# Mutating a nanobody against a cupin barrel protein

The starting design is a 114-residue nanobody (VHH) with no reliably predicted way of sitting on its target, a Cupin 2 conserved barrel domain-containing protein. All structures and outcomes here are computed rather than measured, and real binding may differ.

Target sequence: MKKPFRYFKDLRGEIQKFSCKGAEFNLIFTKKGAYRSGDVHKSAQYDIILKGGFEITMRKGKKNVKIRAGKNRLVVIPKNTPHLFRAMKDSVMIEWWDGKFEAAYYMPYRKIVEESIARAKKGR

Starting nanobody: QVQLQESGGGLVQAGGSLRLSCAASGSIFSSYNTGWYRQAPGKQREFVAISFGGDPKYAGSVKGRFTISRDNAKNTVYLQMNSLEPEDTAVYYCNVRGDDFSYWGQGTQVTVSA

Backbone model:
Amino acid sequence: MKKPFRYFKDLRGEIQKFSCKGAEFNLIFTKKGAYRSGDVHKSAQYDIILKGGFEITMRKGKKNVKIRAGKNRLVVIPKNTPHLFRAMKDSVMIEWWDGKFEAAYYMPYRKIVEESIARAKKGR
Amino acid sequence: QVQLQESGGGLVQAGGSLRLSCAASGSIFSSYNTGWYRQAPGKQREFVAISFGGDPKYAGSVKGRFTISRDNAKNTVYLQMNSLEPEDTAVYYCNVRGDDFSYWGQGTQVTVSA
């Protein structure tokens, strides 16, 4: 039985990273109302929602496109598509890419994530 | 935790060059994304450059003028800025992230005079 090789925890919950035979994936726990991502990847991203649900915003051209995804749904974020996740409930998802992990922030979305984290720290 | 310290900013005339450095406390593994962002007065912080696996990506406004690089032995990320323009005036921030964490430096001021 393998342990995660990297583990990160903050006020939003936690991310556990696993590797098996060269494949890497994340198990992500996110508290209701928390934001994640605010970035873009050269590779397509895949998320399966195991519990709860997310509102997912994607930047397609000049438009923000929102979808909602709940338990047992596969979400596909196309390559080069800025995206933002907000947990509508306490949520769990598995996340991976069709290439190596790499990311740049899309600052209009990442600002939302970082401001939300800052507000949560002050409310403690 | 990783702490980042930028240096190399300053005042330079248009057409000039600067080299920014970002020193990290602790090891920056090759699997981490490293990048540079900037924020001009009254504007939103914006992407400048990212390096991942030796395949860099640049914002359109700096492509061909800026080069991101990394010295693993010195645990340091660089931004070589050539042909500087007044519009490049900003605070420049170093960023290091994996998929489970993100670290920002405190920033270094770059001012490009006409």
């Amino acid at each position: 039985m393998k342990k995660p090789f990297r583990y990160f925890k903050d006020l939003r919950g936690e991310i556990q990273k696993f590797s098996c035979k060269g494949a890497e994936f994340n198990l992500i726990f996110t508290k209701k109302g928390a934001y994640r991502s605010g970035d873009v990847h050269k590779s397509a991203q895949y998320d399966i929602i195991l519990k709860g649900g997310f509102e997912i915003t994607m930047r397609k051209g000049k438009k923000n496109v929102k979808i909602r995804a709940g338990k047992n749904r596969l979400v596909v974020i196309p390559k080069n598509t800025p995206h933002l996740f907000r947990a509508m409930k306490d949520s769990v998802m598995i996340e991976w890419w069709d290439g190596k992990f790499e990311a740049a922030y899309y600052m209009p979305y990442r600002k939302i994530v970082e401001e939300s984290i800052a507000r949560a720290k002050k409310g403690r | 935790q990783v702490q980042l310290q930028e240096s190399g900013g300053g005042l330079v005339q248009a057409g000039g060059s600067l080299r920014l450095s970002c020193a990290a406390s602790g090891s920056i593994f090759s699997s981490y994304n490293t990048g540079w962002y900037r924020q001009a007065p009254g504007k939103q912080r914006e992407f400048v450059a990212i390096s991942f696996g030796g395949d860099p990506k640049y914002a359109g406004s700096v492509k061909g003028r800026f080069t991101i690089s990394r010295d693993n032995a010195k645990n340091t990320v660089y931004l070589q800025m050539n042909s500087l323009e007044p519009e490049d005036t900003a605070v420049y921030y170093c960023n290091v992230r994996g998929d489970d964490f993100s670290y920002w430096g405190q920033g270094t001021q770059v001012t490009v005079s006409a």

Residues are numbered sequentially along each chain, not by an antibody scheme.

## Round 1: Y32->D

If Y32->D is introduced, the predicted verdict for binding is impairment. A small acid replaces an aromatic ring in CDR1. Neither version docks reliably, so contacts cannot explain the loss, and the starting design remains the running best.

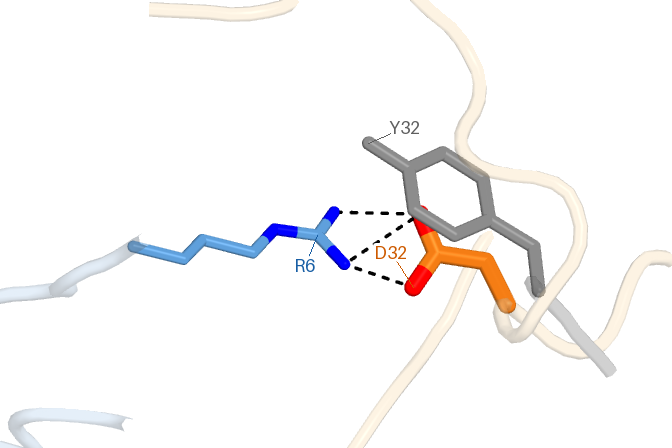
Y32->D beside target R6, with the old side chain gray, the new one orange and the target blue. Each close-up shows one of several predicted models, with close polar atoms joined by dashes; some don't hold up in repeat predictions, and the text doesn't count them.

## Round 2: F101->Y

For F101->Y, predicted affinity worsens. The mutation adds a hydroxyl to a CDR3 ring, but the nanobody's placement stays uncertain and the cause is unclear. Phenylalanine stays.

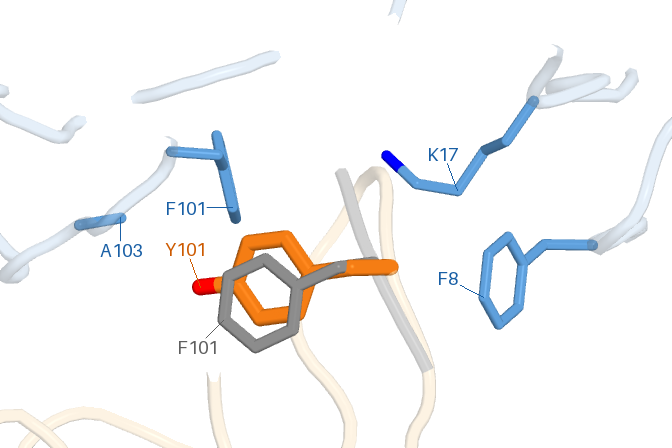
F101->Y with target F8, K17, F101 and A103, the old binder overlaid on the new pose.

## Round 3: D100->F

Once D100->F is in the sequence, affinity is expected to be lower. Trading a CDR3 charge for a large hydrophobic ring produces no dependable pose, and the mutation is dropped.

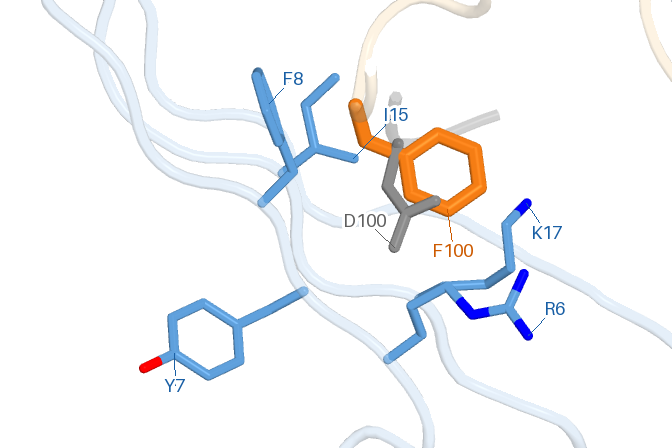
D100->F with target R6, Y7, F8, I15 and K17.

## Round 4: D100->Y

With D100->Y, the modelled nanobody appears to bind less tightly. This more polar ring also leaves the docking unresolved, so the starting design is retained.

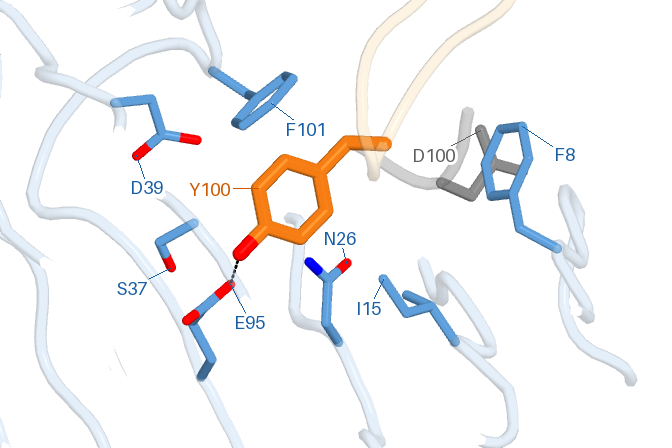
D100->Y among target residues including F8, I15, N26 and D39.

## Round 5: F29->S

With F29->S, predicted binding improves. The nanobody now adopts a definite pose, although S29 in CDR1 makes no persistent contact with the target. The benefit is presumably indirect: removing a bulky hydrophobic group may let the loop settle differently. This design becomes the running best.

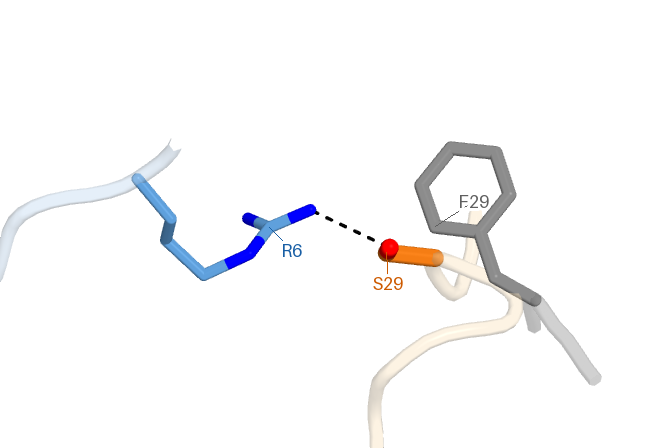
F29->S with target R6.

## Round 6: F52->D + D55->N + D100->H

F52->D + D55->N + D100->H is computed to be a large impairment. In the running best, F52 in CDR2 lies against target E102, while D55 has no lasting partner. In CDR3, D100 forms salt bridges with target R12, R36 and R110, touches I15 and hydrogen bonds to the backbone of S37.

The variant has no dependable pose. Placing an acid near target E102 and withdrawing one from the arginines are both plausible costs, but their effects cannot be separated. None of these mutations is kept.

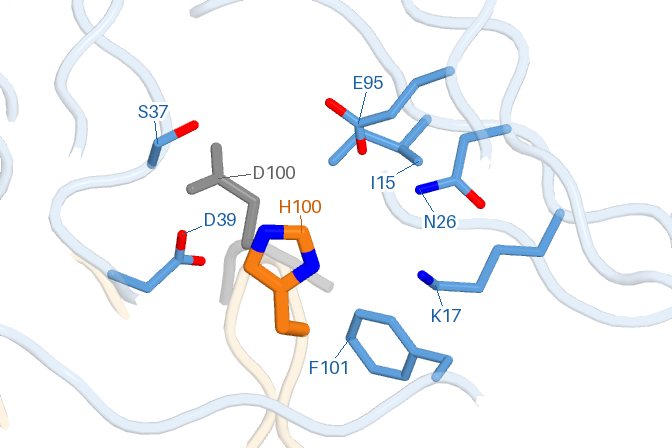
D100->H among target residues including I15, K17, S37 and D39.

## Round 7: N33->I

If N33->I is introduced, the prediction is severe impairment. N33 in CDR1 hydrogen bonds to the backbone of target A103. An isoleucine side chain cannot make that bond, which may be why the docking becomes uncertain. Asparagine stays.

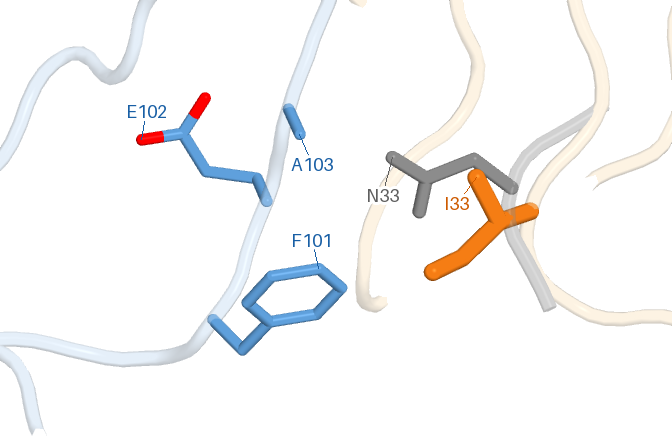
N33->I overlaid on the earlier pose, with target F101, E102 and A103.

## Round 8: S31->N

For S31->N, computed affinity worsens. S31 in CDR1 hydrogen bonds to target R6, whereas the longer asparagine finds no stable partner. Nanobody F101 gains contact with target K9 and D10, apparently without compensating. The mutation is dropped.

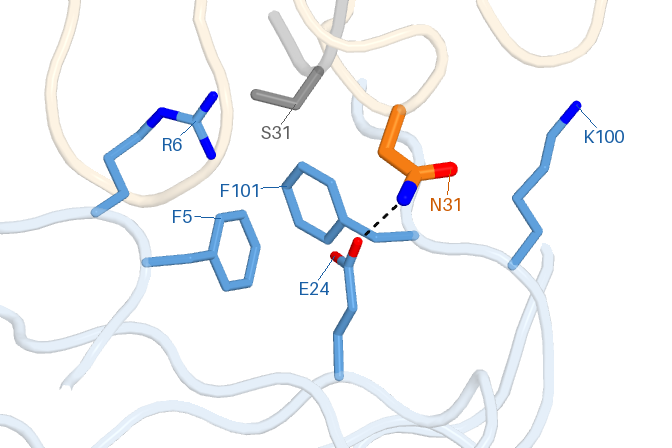
S31->N with target F5, R6, E24, K100 and F101.

## Round 9: D99->Y

Once D99->Y is in the sequence, predicted affinity is much lower. D99 in CDR3 forms a salt bridge with target K17. Tyrosine removes the charge and adds bulk, and either could explain the loss of a defined pose. Aspartate is retained.

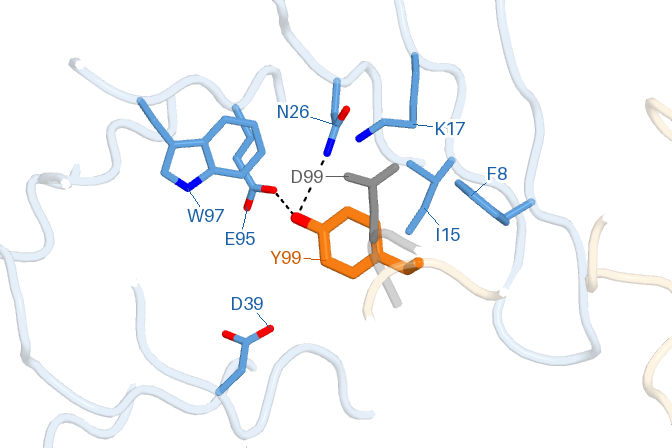
D99->Y among target residues including I15, K17, N26 and W97.

## Round 10: S31->Y

With S31->Y, the modelled nanobody appears to bind far less tightly. It no longer docks reliably. Both larger replacements have now fared worse than serine, suggesting that a small side chain suits the space beside target R6. Serine stays.

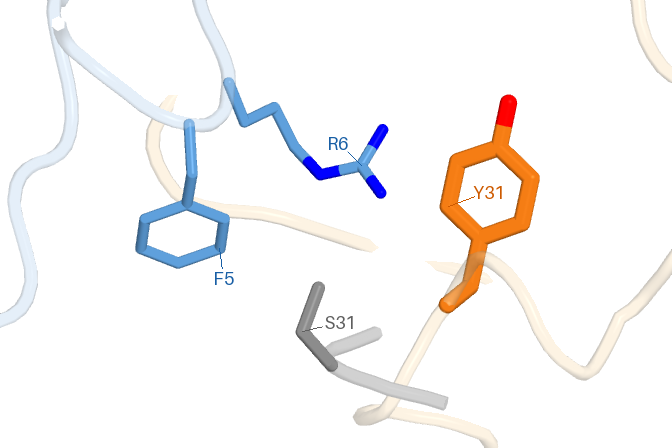
S31->Y overlaid on the earlier pose, with target F5 and R6.

## Round 11: D99->E

With D99->E, predicted binding weakens sharply. Glutamate preserves the charge that pairs with target K17, yet one extra methylene leaves the pose uncertain. Side-chain length therefore seems to matter here, and the running best is unchanged.

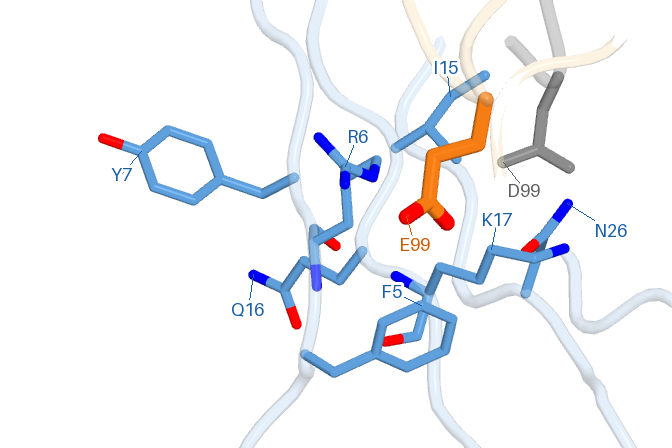
D99->E overlaid on the earlier pose, with target residues including R6, K17 and N26.

## Round 12: D100->P

D100->P is a predicted improvement against this target. Aspartate's salt bridges to target R12, R36 and R110 give way to proline packing against R6, F8 and I15. The compact ring may suit this largely nonpolar patch while restraining CDR3, as the aromatics tried on the starting design would not.

Elsewhere, nanobody F52 gains contact with target K42, and D99 with target W97 and F101. Nanobody S31 loses its bond to R6, so that bond is evidently dispensable, while S102 and W104 stop packing against target Y105 and M107, respectively. The mutation joins F29->S in the running best.

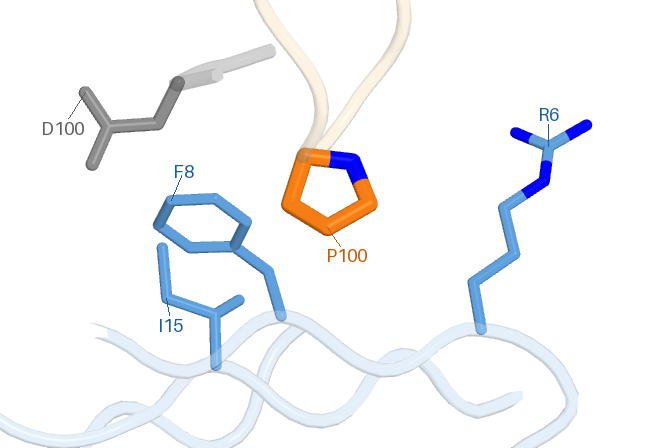
D100->P with target R6, F8 and I15, the old binder overlaid on the new pose.

## Round 13: F52->Y

If F52->Y is introduced, binding is expected to suffer greatly. F52 rests against target K42, E102 and A103, whereas the tyrosine variant has no settled placement. There may be no room or partner for the added hydroxyl. Phenylalanine stays.

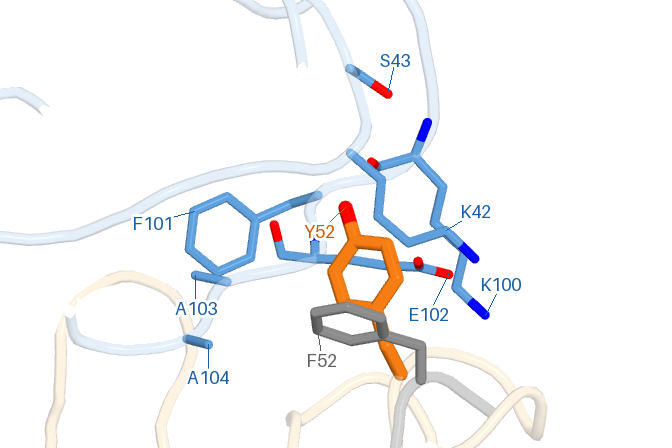
F52->Y overlaid on the earlier pose, with target residues including K42, E102 and A103.

## Round 14: R97->L

For R97->L, predicted affinity worsens greatly. R97 in CDR3 forms a salt bridge with target D39 and leans on Y105. With leucine the pose becomes unreliable, suggesting that the loop in its present form depends on arginine's contacts. The variant is set aside.

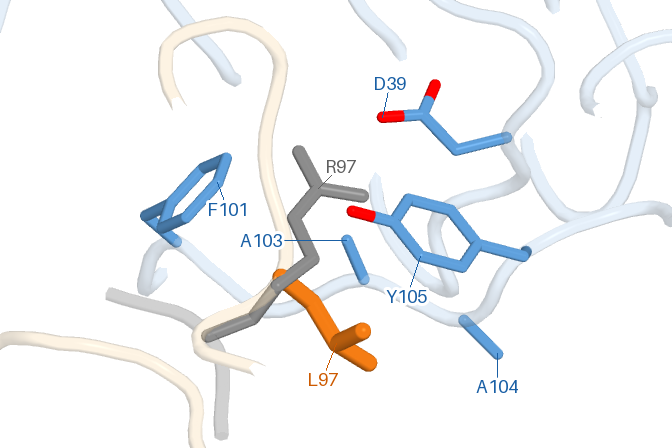
R97->L with target D39, F101, A103, A104 and Y105.

## Round 15: R97->Q

Once R97->Q is in the sequence, computed affinity is much lower. Glutamine is polar but cannot form the salt bridge to target D39, and the docking is again unresolved. Polarity alone seems insufficient, and the running best stands.

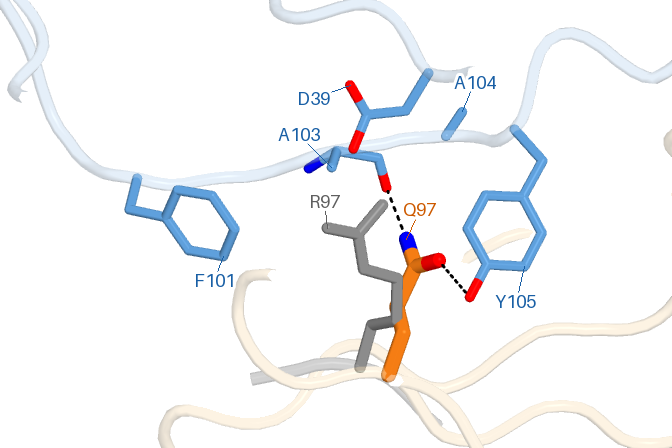
R97->Q with target D39, F101, A103, A104 and Y105.

## Round 16: G54->S

With G54->S, the modelled nanobody appears to bind more tightly. Neither residue at this CDR2 position touches the target consistently, and the only new contact is packing between nanobody R97 and target D39. Serine may steady the loop, though the contacts do not establish this. The mutation is carried forward.

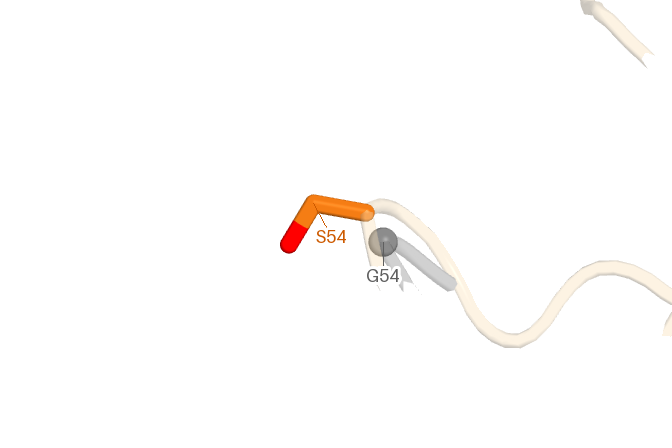
G54->S, with no target residue close enough to draw.

## Round 17: D99->Q

With D99->Q, predicted binding weakens sharply. D99 now pairs with target K17, hydrogen bonds to N26, lies against W97 and F101, and bonds through its backbone to R6. The glutamine variant has no dependable pose. Like tyrosine and glutamate, it is probably too long for this site. Aspartate stays.

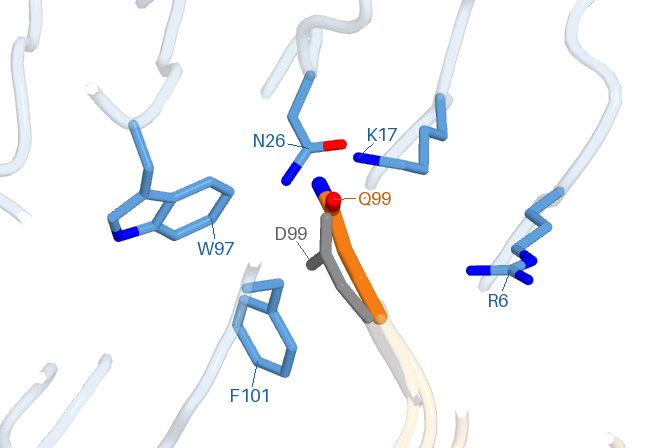
D99->Q overlaid on the earlier pose, with target R6, K17, N26, W97 and F101.

## Round 18: D55->G + R97->L + G98->L

D55->G + R97->L + G98->L is computed to be a large improvement. L97 gives up the salt bridge to target D39 but still rests on Y105. Where G98 only grazed target F101, L98 packs against R6. G55 has no lasting contact, but its neighbours G53 and S54 gain backbone hydrogen bonds to target E102, and S54 also bonds to K42. Nanobody D99 loses contact with target W97.

Glycine may let CDR2 bend toward target E102 while removing a repelling charge, and the leucines may repack CDR3. No single mutation can be credited. R97->L was strongly unfavorable alone in round 14, so its effect probably depends on the surrounding sequence. All three are kept.

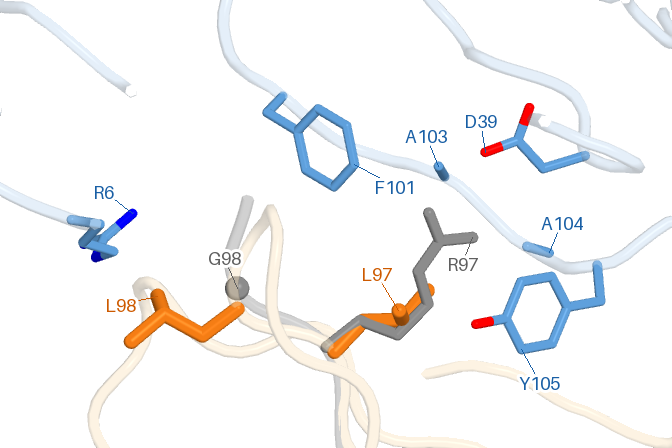
R97->L + G98->L with target R6, D39, F101, A103, A104 and Y105.

## The final design

The best design overall carries F29->S + G54->S + D55->G + R97->L + G98->L + D100->P. It has a confidently modelled interface and is predicted to bind far better than the start.

Final nanobody: QVQLQESGGGLVQAGGSLRLSCAASGSISSSYNTGWYRQAPGKQREFVAISFGSGPKYAGSVKGRFTISRDNAKNTVYLQMNSLEPEDTAVYYCNVLLDPFSYWGQGTQVTVSA

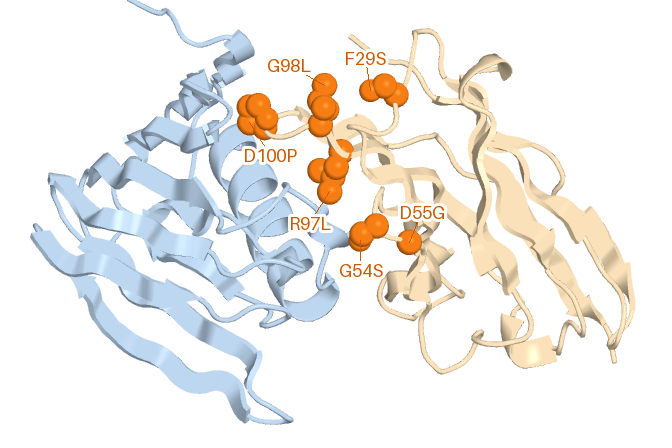
The final complex, with the target pale blue, the nanobody pale orange and the changed side chains as orange spheres.

## What this target wants from a binder

The predictions favor a largely hydrophobic CDR3 around one short acid. Nanobody D99 engages target K17 and N26, while L98, P100 and F101 together cover target R6, Y7, F8 and I15.

The target stretch from E102 to M107 provides a second surface. Nanobody N33 and Y37 hydrogen bond to its backbone, F47 and I50 cover A104, and N95, L97, S102 and W104 surround Y105. In CDR2, phenylalanine at 52 followed by small residues suits target K42 and E102. In CDR1, serine is favored at 29 and 31.

The predictions argue against longer side chains at nanobody positions 31 and 99, isoleucine at 33 and tyrosine at 52. Aspartate at 32, aromatics at 100 and tyrosine at 101 also fare poorly, though in designs with no defined pose. Removing R97 alone is disfavored, and leucine there is supported only alongside the accompanying CDR2 and CDR3 mutations.